# Designing a minibinder against a Propionibacteriaceae acyl carrier protein

Target, acyl carrier protein: MTAKANTHRRKETTMTQAEFNQFIESTCSATIVDPDRPLVDQGIDSLGMLTLMVAIEDSLGIELDPESLADGRGSTPSGLLSLVEQPKATV

Starting binder: SIPEKALAEILKFLEKAGLRYEDVRSKVEQAVEIIANAARKQPPGEIDEYIRRRAQIFVYFLAQQ

In silico complex, binder last:
């Protein structure tokens, strides 16, 4: 995940929500119905989340801190994508 | 060994979360395998921190169930 790039061409440096949902589905053998619903409500348990976190780092080169996940953003596909796009929040 | 380190870290975070190993043993054993396999791929100087991060994340989500 690179630092912020040109904002009007986000697809050049970041994944779309649809692409990220498909990544989750293939990784966890799950179906994402609503990117704003918790992953656990869409069939992904703690083992699935662990598998997903491993896959994110391996495939995308993004390190996600446990502290970044603790504010609730790591619980939904949309929140997790936002963390992937900004893996180190300084604020 | 790496599996032993993964188990040790998970047990540490279970205790902090107030979870009993007996209640989640099967999931913990599976998580140890996942973490150990992934940690073996990491640079040697990063293995211990990788294990800690993955154990912490696993227990965090386990506690939400």
């Amino acid at each position: 995940m690179t630092a912020k790039a040109n904002t009007h061409r986000r697809k050049e440096t970041t994944m779309t929500q649809a692409e990220f949902n498909q990544f989750i589905e293939s990784t966890c053998s799950a179906t994402i119905v609503d990117p704003d619903r918790p992953l656990v409500d869409q069939g992904i348990d703690s083992l699935g989340m662990l598998t997903l976190m491993v896959a994110i780092e391996d495939s995308l080169g993004i390190e996600l801190d446990p502290e970044s996940l603790a504010d609730g953003r790591g619980s939904t596909p949309s929140g997790l994508l936002s963390l992937v796009e900004q893996p180190k929040a300084t604020v | 060994s790496i599996p032993e380190k993964a188990l040790a870290e998970i047990l540490k975070f279970l205790e902090k979360a107030g979870l009993r190993y007996e209640d989640v043993r099967s999931k913990v054993e599976q998580a140890v395998e996942i973490i150990a396999n992934a940690a073996r791929k990491q640079p040697p100087g990063e293995i211990d921190e990788y294990i800690r991060r993955r154990a912490q994340i696993f227990v965090y989500f386990l506690a939400q169930q």

All structures and outcomes here are computed by a structure prediction model rather than measured, so real binding may differ.

## 1. E33R

What happens when E33R reverses a charge on binder helix 2?

Prediction: The mutant ranks about level with the starting design, which remains the current lead. Neither glutamate nor arginine makes lasting contact with the target, so the charge here probably matters little.

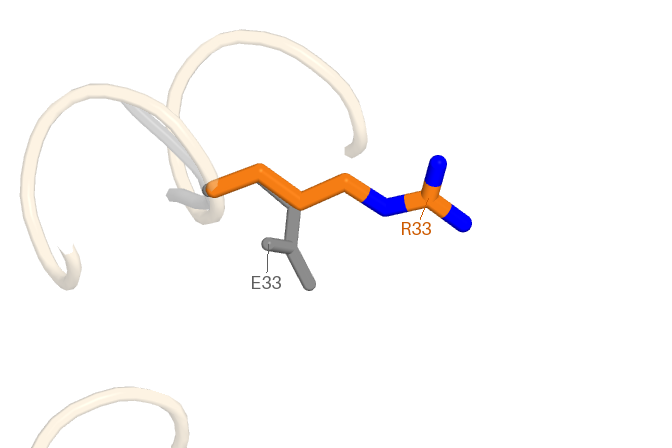
E33R, with no target residue near enough to draw; close-ups show the old side chain in gray, the new in orange and target residues in blue. Throughout, dashed lines are the polar contacts of just the one model drawn; the text follows the consensus of the predictions, so the two can differ.

## 2. E9N, E33R and Y60I

How does the binder fare with E9N in helix 1, E33R in helix 2 and Y60I in helix 3?

Prediction: Its ranking hardly moves, and the current lead stays. Binder positions 9 and 33 remain off the interface. Y60 rests against target A70, while the branched, nonpolar I60 reaches both A70 and P66, with no evident benefit in this combination.

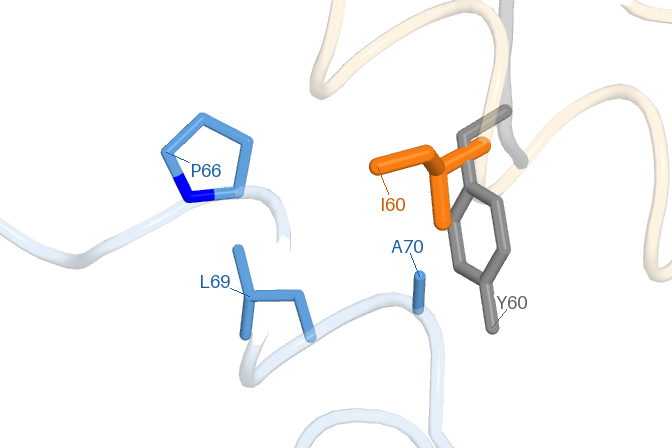
Y60I beside target P66, L69 and A70.

## 3. F61V

What does F61V, a smaller side chain in binder helix 3, do?

Prediction: It weakens predicted binding and is dropped. Valine still meets target S46 and M49, as phenylalanine does, but binder R53 stops pressing against target E63, and binder F58 leaves target L50. The large ring may help seat the whole helix.

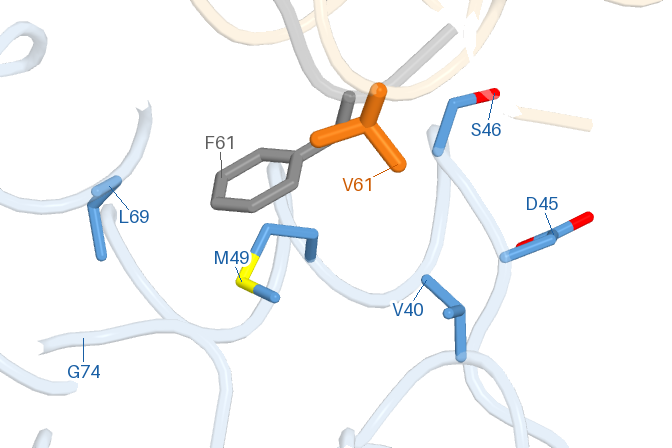
F61V among target V40, D45, S46, M49, L69 and G74.

## 4. F61I

How does isoleucine do at the same position, in F61I?

Prediction: This mutant is also a poorer predicted binder than the current lead. Contact with target S46 and M49 survives, but binder K27 loses target D45 and L47, and binder R54 loses target L50. Hydrophobicity alone seems insufficient, which suggests that the ring's size and flat shape matter.

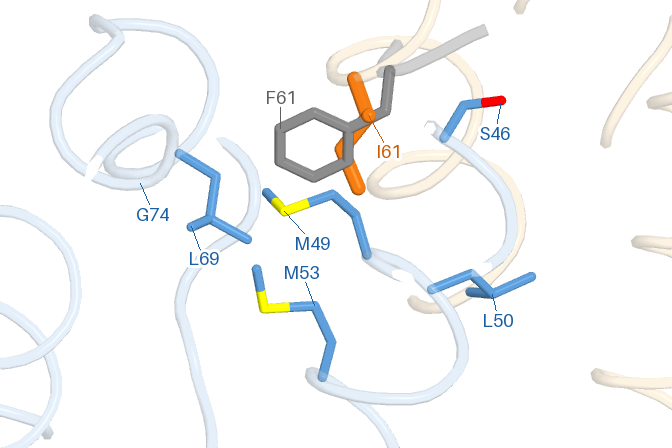
F61I among target S46, M49, L50, M53, L69 and G74.

## 5. Y50H

What follows from exchanging one ring for another with Y50H in binder helix 3?

Prediction: Expected binding is essentially unchanged, so tyrosine stays. Y50 only grazes target V54 and E57, whereas histidine hydrogen-bonds to target E63. Binder R53 gains a hydrogen bond to the backbone of target L64, but binder R54 slips off target M53. These changes may offset each other.

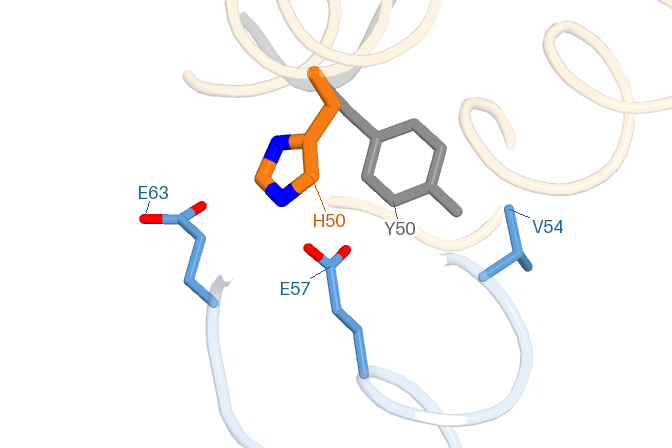
Y50H near target V54, E57 and E63.

## 6. K27T

What is the effect of K27T, which removes a positive charge from binder helix 2?

Prediction: The mutant ranks alongside the current lead and does not replace it. Threonine keeps lysine's contact with target L47 but cannot form its salt bridge to target D45. Binder Q65 gains a hydrogen bond to the backbone of target S46, while binder R54 loses target M53. The salt bridge appears dispensable.

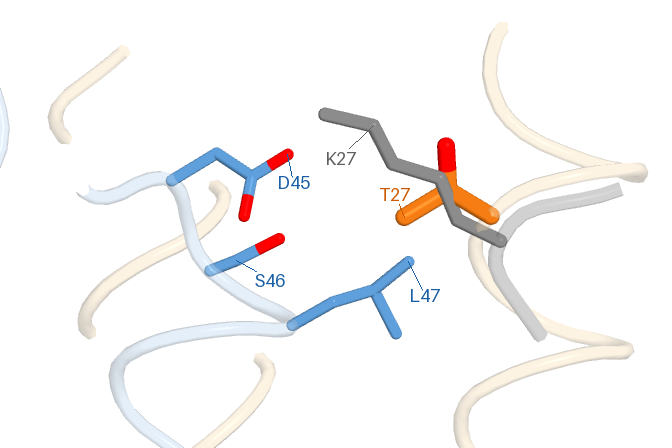
K27T beside target D45, S46 and L47.

## 7. A31R

How does A31R, a long, charged side chain in binder helix 2, affect the design?

Prediction: It ranks far lower and is discarded. A31 lightly brushes target L47 and L50, and with arginine the model finds no reliable arrangement of the complex. There are no new contacts to interpret, but a bulky charge plausibly fits badly against these leucines.

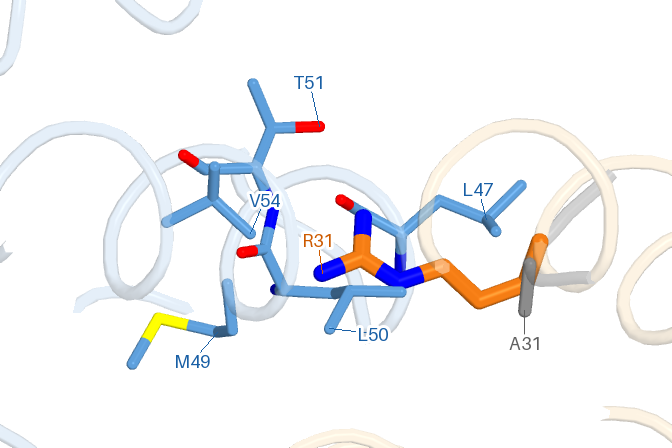
A31R laid onto the current lead's pose, with target L47, M49, L50, T51 and V54.

## 8. Q30K, F58Q and Q64S

What comes of Q30K in binder helix 2 together with F58Q and Q64S in helix 3?

Prediction: Binding is predicted to weaken sharply, and none is kept. K30 touches target L47 as Q30 does, while S64 loses Q64's faint contact with target S75. F58 lies against target S46, L47 and L50; glutamine keeps L50 and hydrogen-bonds to the S46 backbone, but gives up L47. The salt bridge from binder K27 to target D45 also disappears. Losing a ring beside the leucines is a likely cause, though no mutant isolates it.

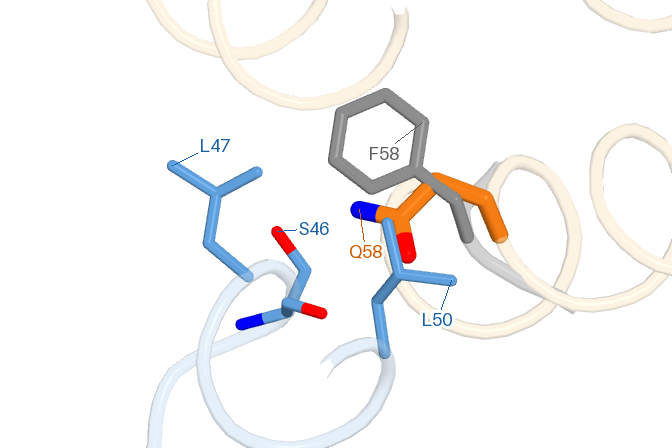
F58Q against target S46, L47 and L50.

## 9. F61R

What happens with F61R, which puts a charge at this helix 3 position of the binder?

Prediction: The mutant ranks lower, so phenylalanine stays. Arginine retains target S46 and M49 and adds hydrogen bonds to target S75 and the L69 backbone. However, binder I57 shifts from target P66 to A70, and binder R53 no longer presses against target E63. As with valine and isoleucine, removing the ring seems to unsettle other contacts.

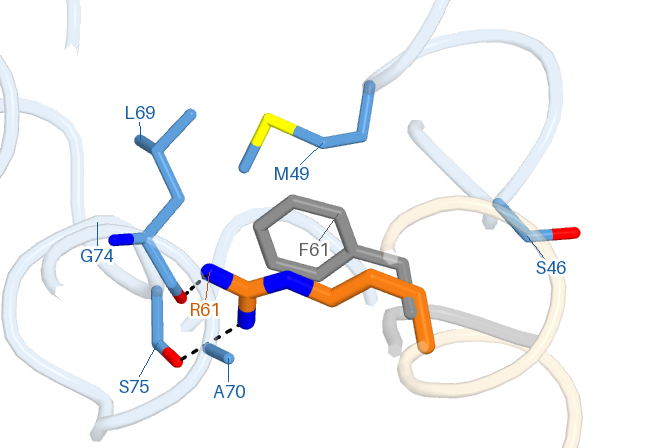
F61R among target S46, M49, L69, A70, G74 and S75.

## 10. A31M

How does the binder respond to A31M, a long but nonpolar substitution in helix 2?

Prediction: It becomes a much poorer predicted binder, and the current lead stands. Alanine's light touch on target L47 and L50 gives way to a complex the model cannot place with confidence. Methionine normally suits leucine neighbors, so this result and A31R together suggest a shortage of room.

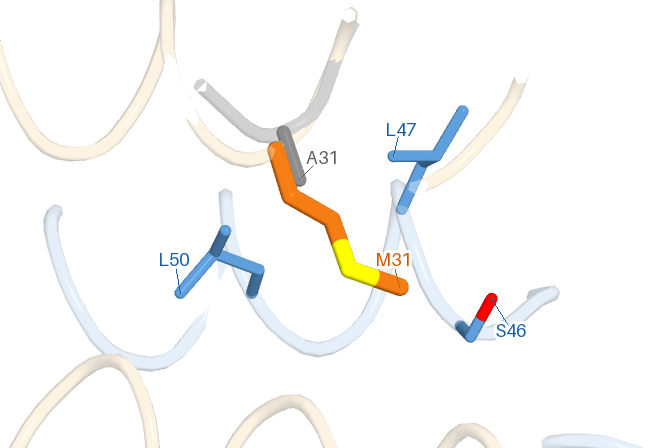
A31M near target S46, L47 and L50.

## 11. Q56V, Y60L and Q65H

What do Q56V and Y60L in binder helix 3 do alongside Q65H in the terminal loop?

Prediction: Together they weaken predicted binding and are set aside. V56 and L60 only skim target P66 and A70, respectively, where the original residues sit firmly. H65 meets target V40, giving up Q65's contact with target D45 and hydrogen bond to S46. Binder R54 also loses target M53. Several contacts loosen at once, so no single substitution can be blamed.

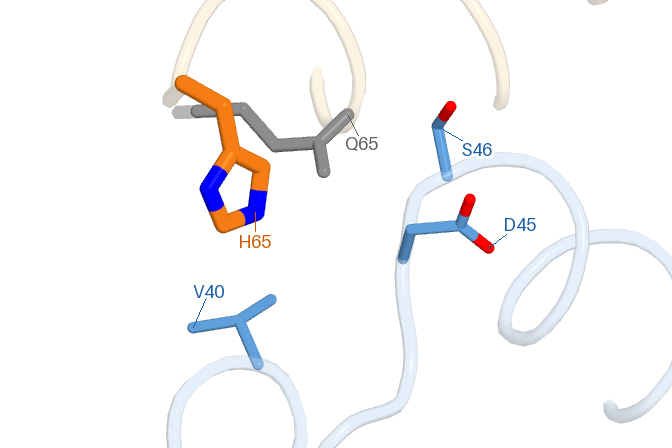
Q65H near target V40, D45 and S46.

## 12. Q42K

What does Q42K, a positive charge in the loop between binder helices 2 and 3, change?

Prediction: The mutant is a better predicted binder and becomes the current lead. Q42 hardly reaches target E57 and D58, whereas lysine forms a salt bridge with E57. Binder Y50 now hydrogen-bonds to target E57 and rests against both E57 and E63, although binder R53 stops leaning on E63. A positive charge plausibly complements this acidic patch.

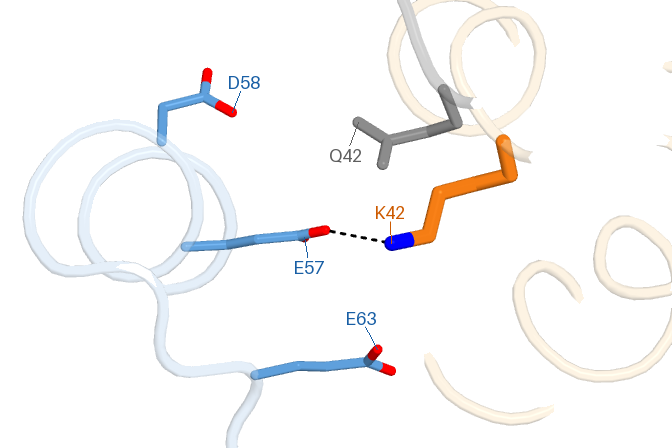
Q42K near target E57, D58 and E63.

## 13. R54M

With K42 in place, what is the effect of R54M in binder helix 3?

Prediction: R54M ranks higher and joins Q42K in the current lead. Arginine touches target L50 and M53, hydrogen-bonds to the M53 backbone and forms a salt bridge with target E57; methionine keeps only L50. Binder K42 and Y50 also let go of E57. In their place, binder R53 pairs with E57, lies against target E63 and hydrogen-bonds to the target L64 backbone. Methionine may suit the nonpolar surface while leaving the acidic patch to R53.

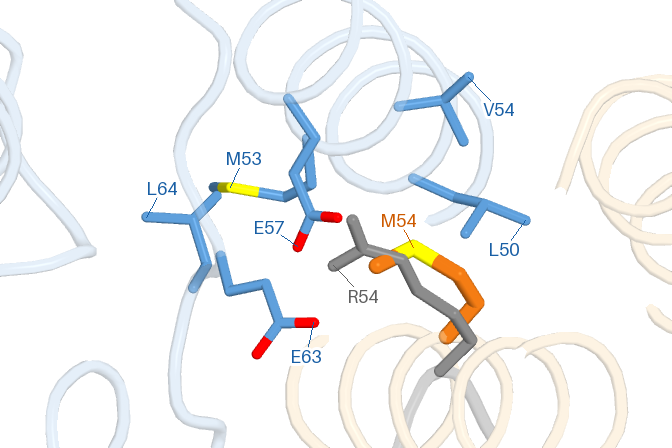
R54M among target L50, M53, V54, E57, E63 and L64.

## 14. Q56E

How does Q56E, adding a negative charge to binder helix 3, compare?

Prediction: It makes no appreciable difference to the ranking and is not adopted. Glutamate rests on target P66 just as glutamine does. Their shapes are similar, and shape probably counts for more than charge in this contact.

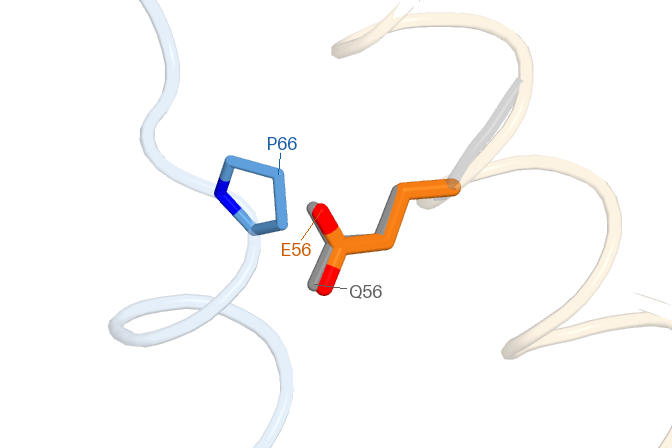
Q56E beside target P66.

## 15. E49D

What results from shortening an acidic side chain with E49D in binder helix 3?

Prediction: The two designs rank about equally, and the current lead is retained. E49 has no persistent target partner, while aspartate sits near the negatively charged target E63. Like charges repel, but any penalty here seems too small to show.

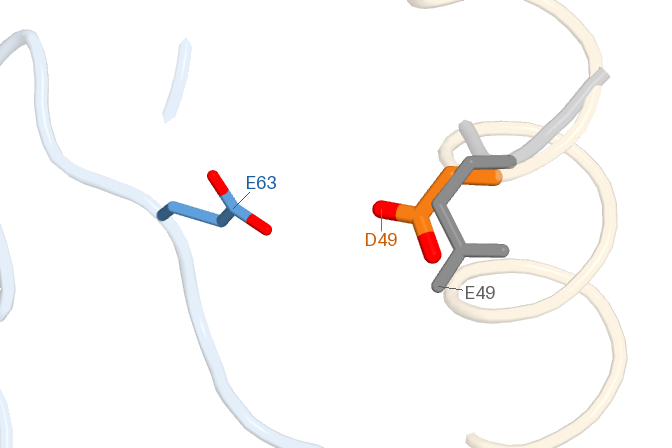
E49D near target E63.

## 16. A31D

How does the short, acidic side chain of A31D fare in binder helix 2?

Prediction: It is predicted to weaken binding, so alanine stays. Aspartate presses against target L50, which alanine only brushes, and binder K27 loses its salt bridge to target D45. The drop is milder than with arginine or methionine on the starting design. That fits a cramped site, although a charge beside leucine may also cost something.

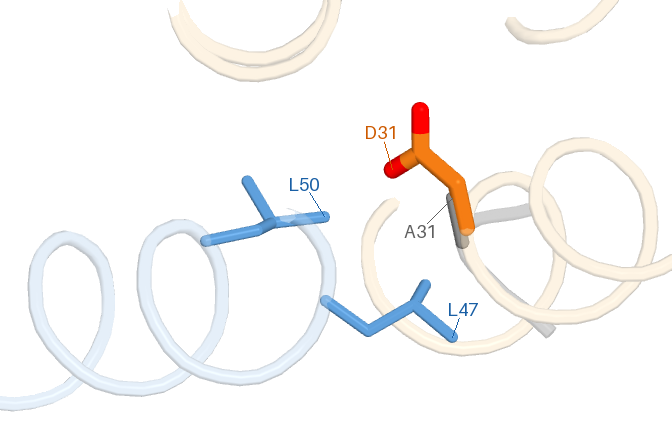
A31D beside target L47 and L50.

## 17. E9Q, K27Y and Y60I

What happens with E9Q in binder helix 1, K27Y in helix 2 and Y60I in helix 3?

Prediction: The combination strengthens predicted binding, and all three substitutions enter the current lead. Binder position 9 stays clear of the target. Y27 gives up the salt bridge but lies against both target D45 and L47, and I60 adds target P66 to the A70 contact. Binder F61 gains target L69, while binder Q65 settles against target S46 and hydrogen-bonds to its backbone. Closer packing may explain the gain, but credit cannot be assigned, and Y60I also appears in the neutral mutant 2.

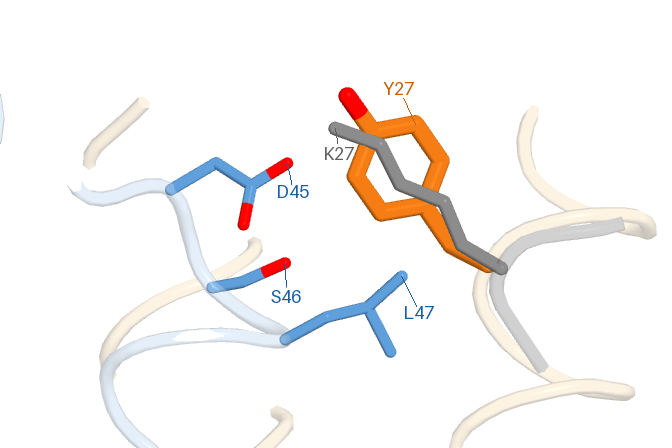
K27Y beside target D45, S46 and L47.

## 18. I57W

What does the larger side chain of I57W do in binder helix 3?

Prediction: The mutant ranks far below the current lead and is rejected. I57 nestles against target M53, P66 and L69. Tryptophan keeps M53 and P66, loses L69, and reaches target G74 and L64, hydrogen-bonding to the L64 backbone. Binder R53 loses its own bond to that backbone and its contact with P66, and binder F58 leaves target L47. Binder R52 gains a salt bridge to target D65, but binder E46 and E49 approach the like charges of target E63 and D65. The bulky ring probably forces a less favorable fit.

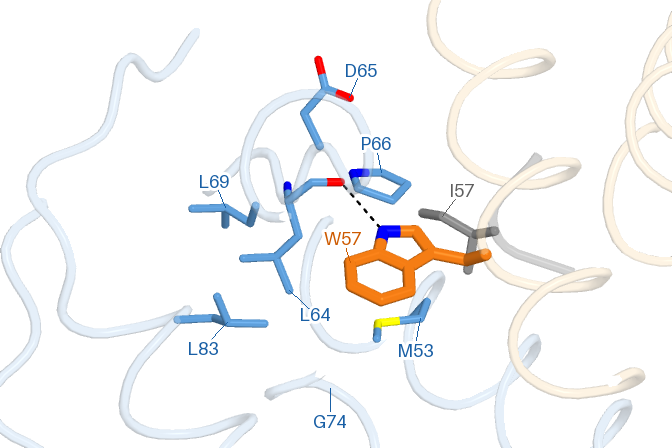
I57W among target M53, L64, D65, P66, L69, G74 and L83.

## The resulting design

Mutant 17 is the best overall, carrying E9Q, K27Y, Q42K, R54M and Y60I. It ranks far higher than the starting design, and its interface is predicted with confidence.

Final binder: SIPEKALAQILKFLEKAGLRYEDVRSYVEQAVEIIANAARKKPPGEIDEYIRRMAQIFVIFLAQQ

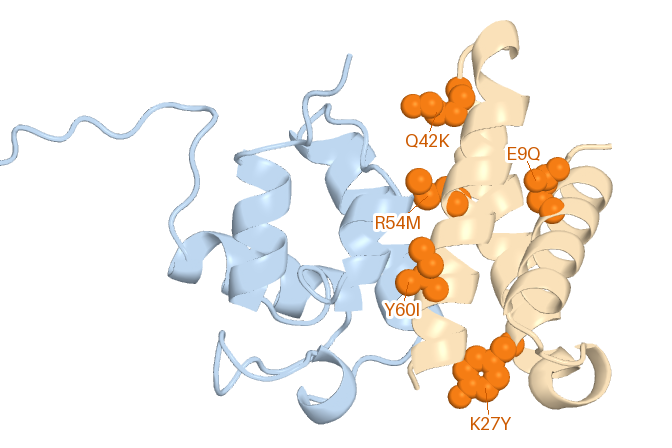
The final complex, with the target in pale blue, the binder in pale orange and side chains that differ from the start as orange spheres.

## What this target wants from a binder

The predictions favor a largely nonpolar face on binder helices 2 and 3. Binder I34, I35, M54 and F58 gather around target L50, with binder A38 against target V54, and binder Y27, Q30 and F58 cover target L47. Binder F61 spans target S46, M49, M53, L69 and G74, and its ring is preferred to valine, isoleucine or arginine. Medium-sized hydrophobic residues suit binder 57, against target M53, P66 and L69, and binder 60, against target P66 and A70.

Around this core, the modelled interface uses polar partners. Binder R53 pairs with target E57 and E63, while binder Q64 and Q65 hydrogen-bond to target S75 and S46, respectively. Lysine is favored at binder 42, although its salt bridge does not persist in the final design.

The predictions argue against enlarging binder A31, putting tryptophan at binder 57, or removing the ring at binder 61 and, less certainly, at 58. Extra hydrogen bonds do not appear to repay a disturbed fit in this core.